# Mutating a minibinder against a bacterial DUF488 domain-containing protein

Target, a bacterial DUF488 domain-containing protein: MDIRTRRAYDEMAENDGYRVLADRLWPRGVAKEDLELDEWGKEVAPSDDLRKWYDHDTEKWDEFRRRYARELDDCDAADDLAKRAKDGRVTLIYAAKDENHNNAVALRDWLKEKLG

Starting minibinder: MNIYEYYLEMIDEYAGGEYDLADEIRFLLKVLKRLKNEPEVKKNIKKYEKKLRKYLKKVENGEMTDESDIEYAMLFGKVKIVLDRVLRRKAQ

Predicted structure:
């Protein structure tokens, strides 16, 4: 099991495996061909209501993780992504500036727990 | 922090795409209106405002698609380049 996160604006790595955009919205100013995605994972991204509620307020991080995990628990696309992560490297692409308190990190942690 | 530094910071925050999309578009329209007489903005403001209002209406009506979201993301990039140039000049 090898699950990575990578910011959409960072340099692309050669060995990212299956590249999934984990955001509901497209990264601002990034051309489609510059991401080289295998999948735009809108269905595994946080809901619009959860994203608006969180508003990148890191004081809400623990509750965000709990609420997002509940969404993922009831998400067929998240189960499919977990199956793929079992068989090979998955890299979760995200646009947020906070590299430690974002939906891709929360999704990675959920996947690791699901597969562990 | 002056108003121009605030605008720079907020545009940069919105570029991450994790905020409410309608609020983001309304913010861009507000900053463009504030700077409408600046040379870098004046030349293109009618075009930018028309396109931004089109996407705002799509967002409010639930009509955004994958394709229009990517198109809007590229428009954001073009507008940000112009706004950053003016805002950096005025913030000094």
């Amino acid at each position: 099991m090898d699950i990575r996160t990578r910011r959409a604006y960072d340099e692309m790595a050669e060995n990212d495996g299956y590249r999934v955009l984990a955001d509901r919205l497209w990264p601002r100013g990034v051309a489609k061909e510059d991401l080289e995605l295998d999948e735009w994972g809108k269905e595994v991204a946080p809901s619009d209501d959860l994203r608006k509620w969180y508003d990148h307020d890191t004081e809400k991080w623990d509750e965000f993780r709990r609420r997002y995990a509940r969404e993922l628990d009831d998400c067929d696309a998240a189960d499919d992504l977990a199956k793929r992560a079992k068989d090979g490297r998955v890299t979760l692409i995200y646009a947020a500036k906070d590299e430690n308190h974002n939906n891709a990190v929360a999704l990675r942690d959920w996947l690791k727990e699901k597969l562990g | 922090m002056n108003i121009y530094e605030y605008y720079l910071e907020m545009i940069d925050e919105y570029a991450g795409g994790e905020y409410d999309l309608a609020d983001e578009i309304r913010f861009l329209l507000k900053v463009l209106k504030r700077l409408k007489n600046e040379p870098e903005v004046k030349k293109n403001i009618k075009k930018y405002e028309k396109k931004l209002r089109k996407y705002l209406k799509k967002v409010e009506n639930g009509e955004m698609t994958d394709e229009s979201d990517i198109e809007y993301a590229m428009l954001f990039g073009k507008v940000k380049i112009v706004l950053d140039r003016v805002l950096r000049r005025k913030a000094q």

All structures and binding effects described here were predicted by computation, and none was measured.

## Step 1: A73Q

The predicted effect of A73Q, in the binder's helix 4, was strongly negative. A73 had rested against target W26 and R28, with a backbone hydrogen bond to target G29. The mutant could not be placed reliably on the target, but a plausible reading is that glutamine was too large for so close an approach. The starting design remained the parent.

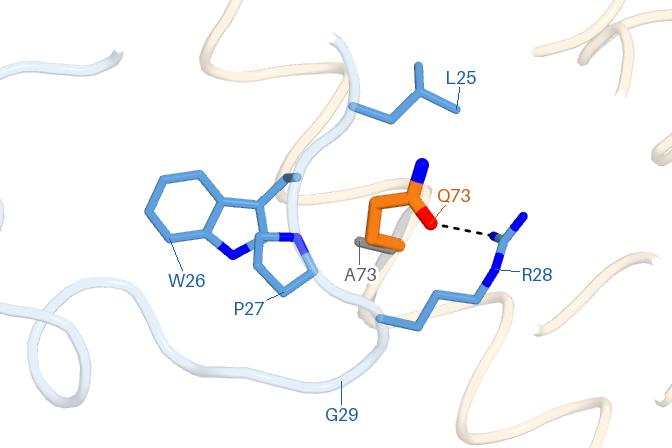
A73Q beside target L25, W26, P27, R28 and G29, with the old side chain in gray, the new one in orange and the target's residues in blue. Only one of the repeated predictions is pictured each time, with dashes for its possible hydrogen bonds; only those that persist from model to model count as bonds in the text.

## Step 2: K78E

K78E, further along helix 4, left predicted affinity about the same. Neither side chain engaged the target consistently, which probably explains why reversing the charge mattered little. Elsewhere, binder D12 lost its salt bridge to target K97 at no evident cost. The mutation was not kept.

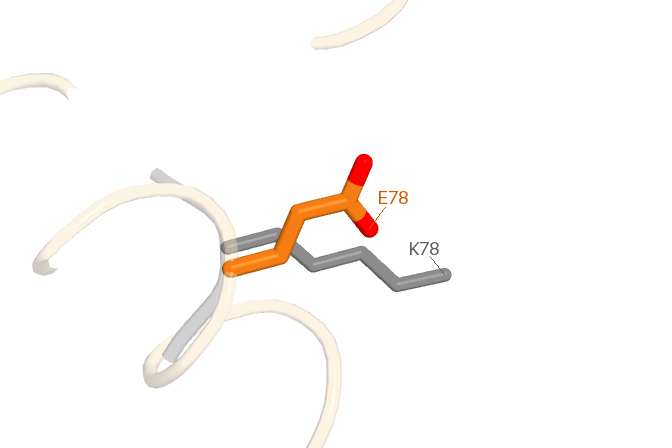
K78E, with no target residue near enough to be drawn.

## Step 3: D20L

With D20L, in the loop after the binder's helix 1, the modelled interaction was essentially unchanged. The aspartate had only grazed target R51 and K52, whereas leucine lay against target D48 and K52. These charged neighbours presumably offered a hydrophobic group little reward, and D20 stayed.

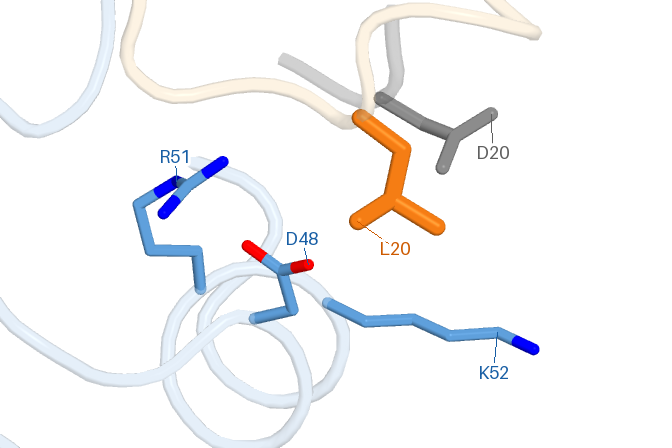
D20L with target D48, R51 and K52.

## Step 4: E38D

E38D, in another binder loop, had a neutral predicted effect. Neither the glutamate nor the shorter aspartate made lasting contact with the target, and the charge was conserved. The parent stayed as it was.

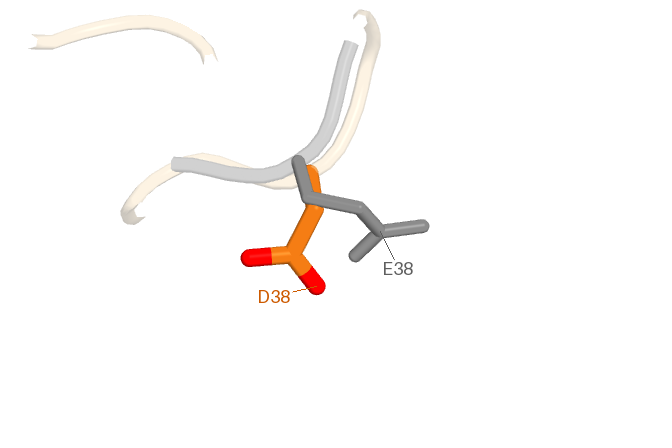
E38D, with no target residue within drawing distance.

## Step 5: E13Y

E13Y, in helix 1, was expected to leave affinity much as it was. Binder E13 gave up a salt bridge to target K97, while tyrosine hydrogen-bonded to target D55 and leaned on H56. Binder E18 also lost touch with target A96. The gains and losses may have cancelled, and the mutation was dropped.

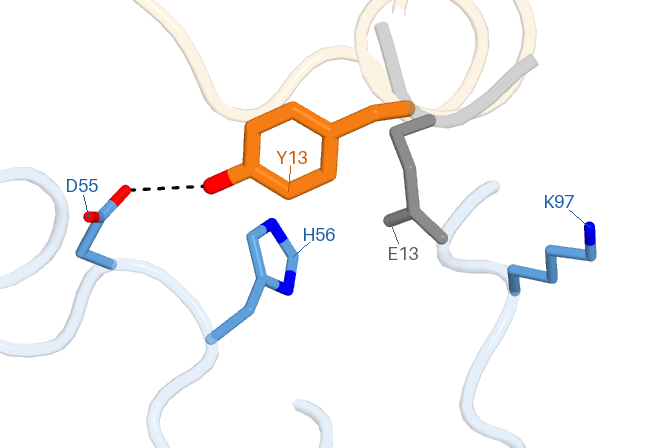
E13Y with target D55, H56 and K97.

## Step 6: D66L

The modelled interaction got weaker with D66L, in helix 4. Leucine preserved the aspartate's contact with target W40 but could not replace its salt bridge to target K42, a likely source of the penalty. Other contacts shifted too: binder D69 paired with that lysine and left target L25, and binder Y72 came off target R28. The parent kept D66.

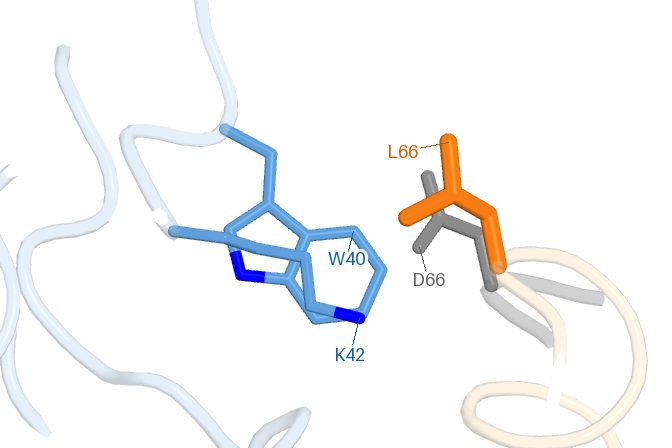
D66L with target W40 and K42.

## Step 7: A15V

A15V, at the end of helix 1, was expected to enhance affinity. The alanine had touched target R28 and made a hydrogen bond from its backbone to target Y9. Valine kept that bond and lay against Y9 instead of R28, probably because its branched hydrophobic side chain could cover more of the aromatic residue. The contact between binder E18 and target A96 was lost, and seemed dispensable. This design became the parent.

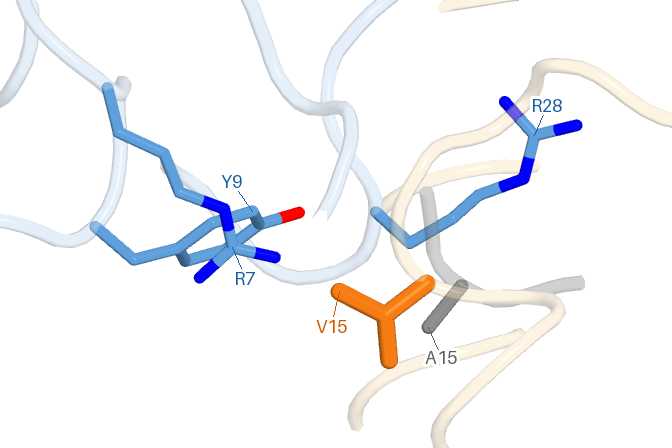
A15V with target R7, Y9 and R28.

## Step 8: D69Y

For D69Y, in helix 4, the predicted effect was positive. In the parent, D69 touched target L25 and hydrogen-bonded to the backbone of target W26. Tyrosine gave up that bond but met both L25 and W40, a hydrophobic surface that should suit an aromatic ring.

New hydrogen bonds also ran from the backbones of binder Y14 and V15 to target R28, and from binder G16 to target A96, so the benefit may not have been wholly local. Meanwhile, binder Y72 and A73 eased away from target R28, and binder E18 lost its packing against target H56. A15V/D69Y became the parent.

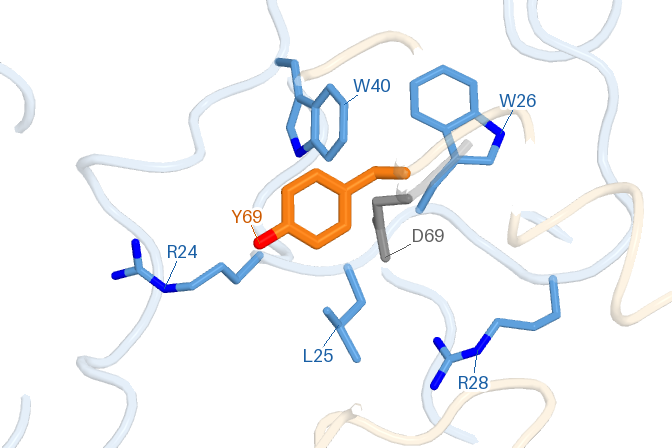
D69Y with target R24, L25, W26, R28 and W40.

## Step 9: Y72R

Y72R, a turn further along helix 4, made the modelled interaction much weaker. The tyrosine had only brushed target R28, but arginine brought a second positive charge close to it. Repulsion probably disturbed the surroundings: binder V15 and G16 lost their backbone pairing with target R28 and A96, respectively, although V15 found another hydrogen bond to R28. The mutation was discarded.

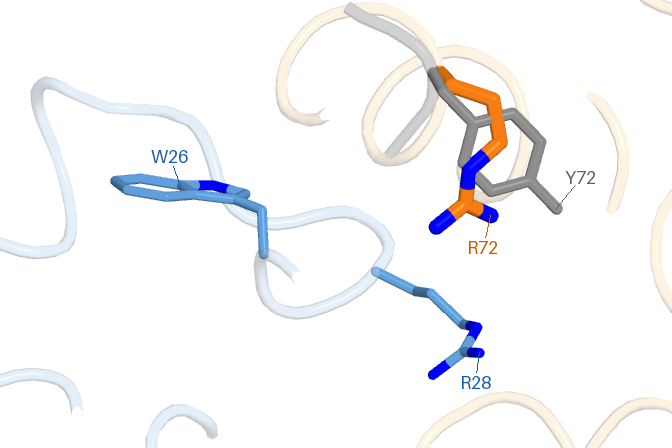
Y72R with target W26 and R28.

## Step 10: E18L

E18L, in the loop after helix 1, was expected to reduce affinity. Although close to the like charge of target D23, binder E18 had hydrogen-bonded to the backbone of target R24 and L25. Leucine cannot make such side-chain bonds and settled against target R51, Y54 and N103, while binder V15 and G16 lost backbone bonds to the target. The new packing apparently did not repay the polar losses, and E18 stayed.

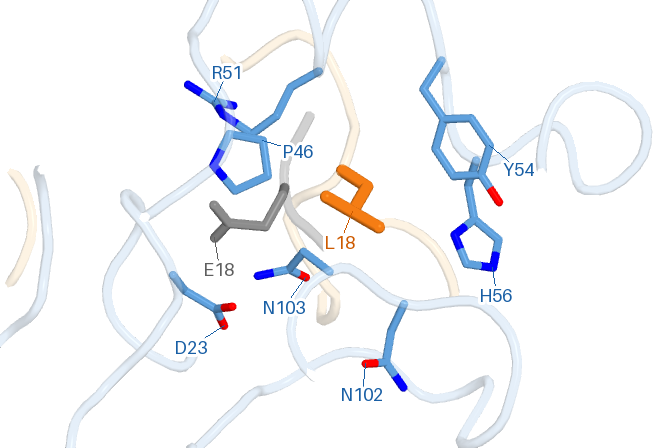
E18L with target D23, P46, R51, Y54, H56, N102 and N103.

## Step 11: E13D

Predicted affinity hardly moved with E13D, in helix 1. In this parent, E13 scarcely reached target K97, and the aspartate formed a salt bridge with it. Surface ion pairs often return little more than the cost of displacing water, which may have applied here. The mutation was not carried forward.

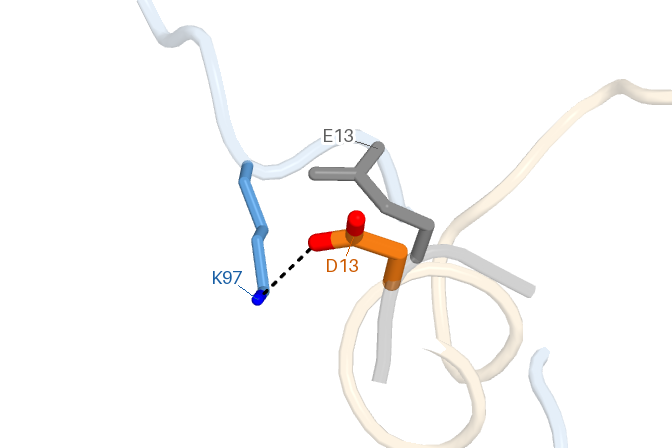
E13D with target K97.

## Step 12: E18G

The loop mutation E18G had a strongly negative predicted effect. Glycine removed the side chain that had reached target D23, R24 and L25, leaving only glancing contact with target R51 and H56. Binder Y14, V15 and G17 also lost backbone bonds to target R28. Glycine may have fared worse than leucine because it both emptied the site and loosened the loop. The parent was retained.

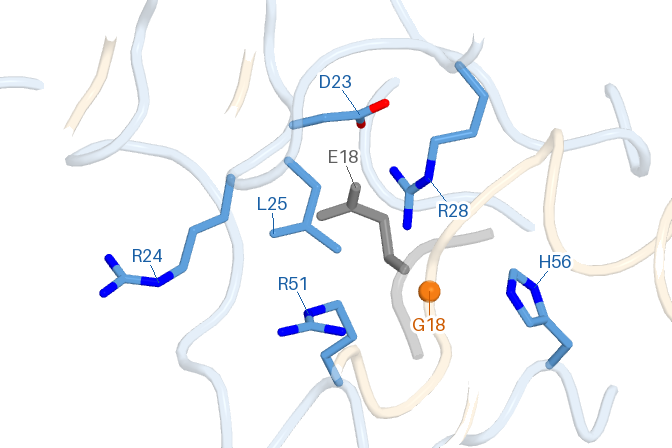
E18G with target D23, R24, L25, R28, R51 and H56.

## Step 13: M74L

M74L, in helix 4, made no appreciable difference to the modelled interaction. Methionine had stretched along target G29, V30 and A31, while leucine reached only A31. A shorter hydrophobic contact seemed sufficient, but it offered no advantage and M74 stayed.

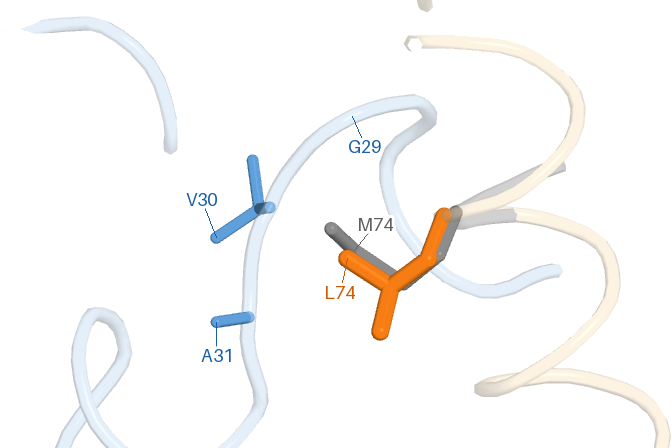
M74L with target G29, V30 and A31.

## Step 14: A73S

The predicted effect of A73S, in helix 4, was negative. Serine retained the alanine's contact with target W26 and its backbone bond to target G29, and even added hydrogen bonds to the backbone of P27 and G29. The contacts alone did not explain the result. Taken with A73Q, it suggested a tight site where extra bulk or a partly buried polar group was costly. Alanine was kept.

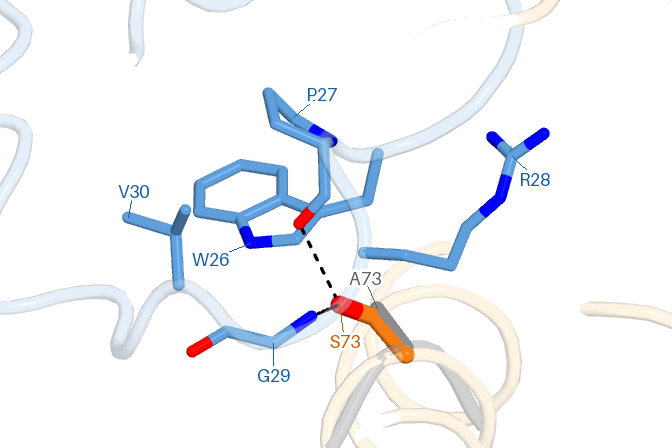
A73S with target W26, P27, R28, G29 and V30.

## Step 15: M74H

M74H weakened the modelled interaction. Histidine at this helix 4 position held none of the methionine's contacts with target G29, V30 and A31, although binder Y72 regained contact with target R28. Since leucine had been tolerated, the site appeared to prefer an aliphatic side chain to a polar ring. The parent did not change.

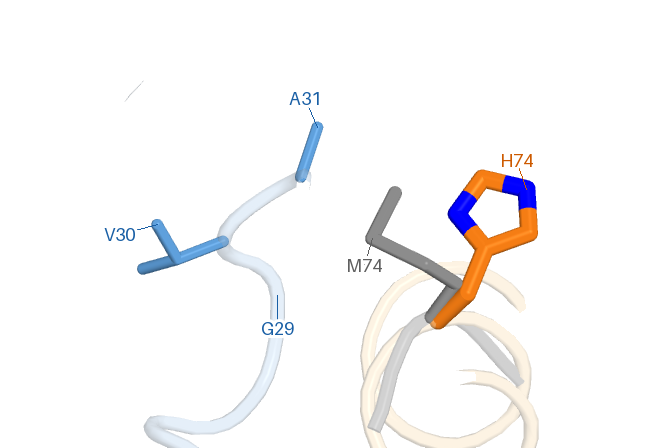
M74H with target G29, V30 and A31.

## Step 16: Y14E

Y14E, in helix 1, was expected to reduce affinity sharply. Binder Y14 had bonded to target R28 through its backbone. In a shifted pose, glutamate instead formed a salt bridge with target R7 and lay against Y9, while binder V15 lost its hold on Y9 and its backbone pairing with target R28. The new contacts seemed to displace more valuable ones, and the mutation was dropped.

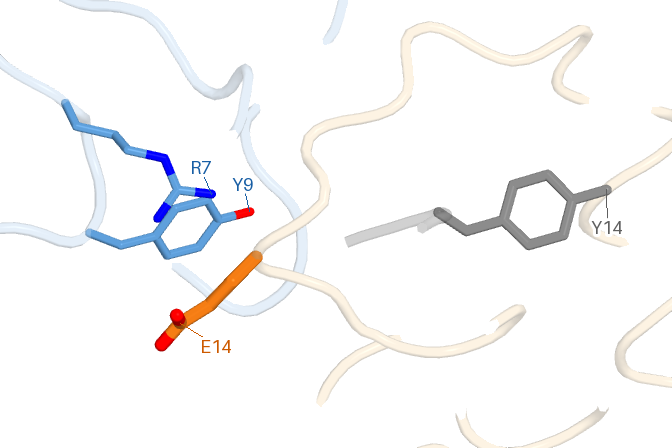
Y14E with target R7 and Y9, the old binder superimposed on the new pose.

## Step 17: G77N

G77N, in helix 4, was neutral in its predicted effect. Glycine had made only marginal contact with target G29, and asparagine rested against it more fully. There appeared to be room for a side chain but little to gain from this one, so G77 remained.

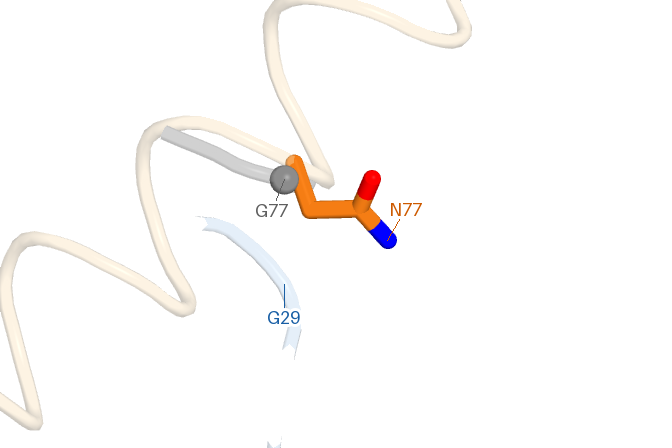
G77N with target G29.

## Step 18: Y14R

The modelled interaction became much weaker with Y14R, in helix 1. Arginine touched target A96, and the tyrosine's backbone bond to target R28 disappeared. Binder V15 again lost its pairing with R28, and binder E18 let go of target L25. With both charges so unfavorable, the tyrosine ring may have served to position this segment of the binder. Y14 was retained.

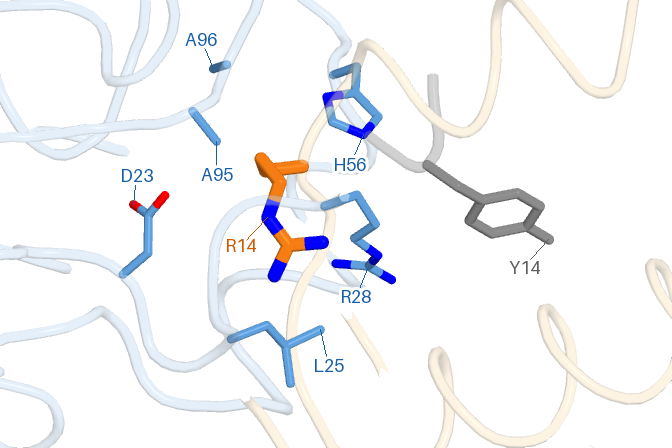
Y14R with target D23, L25, R28, H56, A95 and A96, the old binder superimposed on the new pose.

## Step 19: D66Y

D66Y, in helix 4, was expected to reduce affinity. Tyrosine lay against target W40 and K42 and hydrogen-bonded to target E43, but the aspartate's salt bridge to K42 was gone. As with leucine, a neutral side chain apparently could not stand in for the negative charge. The mutation was not kept.

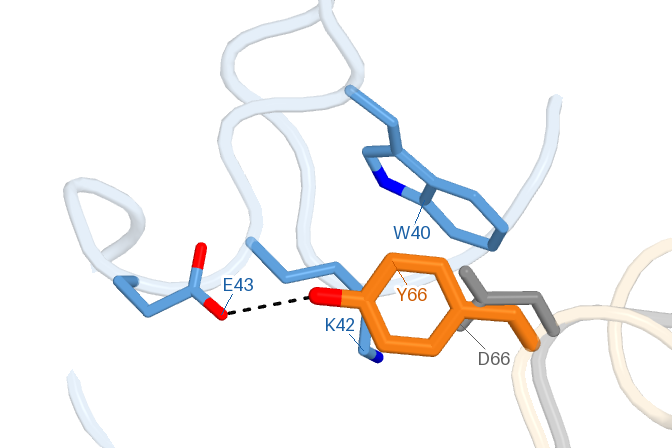
D66Y with target W40, K42 and E43.

## The resulting design: A15V/D69Y

The best design carried A15V/D69Y. Its interface was modelled with confidence, and its predicted interaction was stronger than that of the starting binder.

Final sequence: MNIYEYYLEMIDEYVGGEYDLADEIRFLLKVLKRLKNEPEVKKNIKKYEKKLRKYLKKVENGEMTDESYIEYAMLFGKVKIVLDRVLRRKAQ

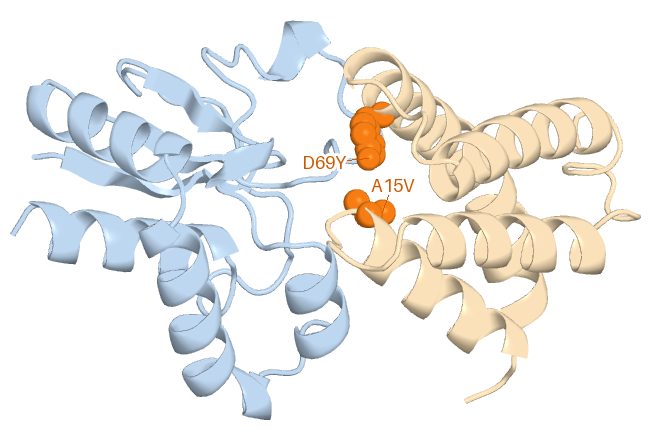
The whole final complex, with the target in pale blue, the binder in pale orange and the A15V/D69Y side chains as orange spheres.

## What this target wants from a binder

The predictions favored an interface carried by two parts of the binder. The first was the end of helix 1 and the following loop, with tyrosine at 14, a compact hydrophobic valine at 15 against target Y9, and glutamate at 18 reaching the backbone of target R24 and L25. The shape of this segment seemed important, since every mutation that broke the backbone pairing of binder V15 with target R28 lowered predicted affinity.

The second was helix 4. Here the predictions favored an acidic residue at 66 opposite target K42, an aromatic ring at 69 against target L25 and W40, a small alanine at 73 beside target W26 and G29, and methionine or leucine at 74 near target A31. Binder Y19, E24, I70 and F76 also contacted the target, but their preferences went untested.

The models disfavored either charge at binder position 14, leucine or glycine at 18, loss of the charge at 66, a positive charge at 72 next to target R28, larger polar residues at 73 and histidine at 74. The mutations tried at 13, 20, 38, 77 and 78 made little predicted difference, even when they added a contact.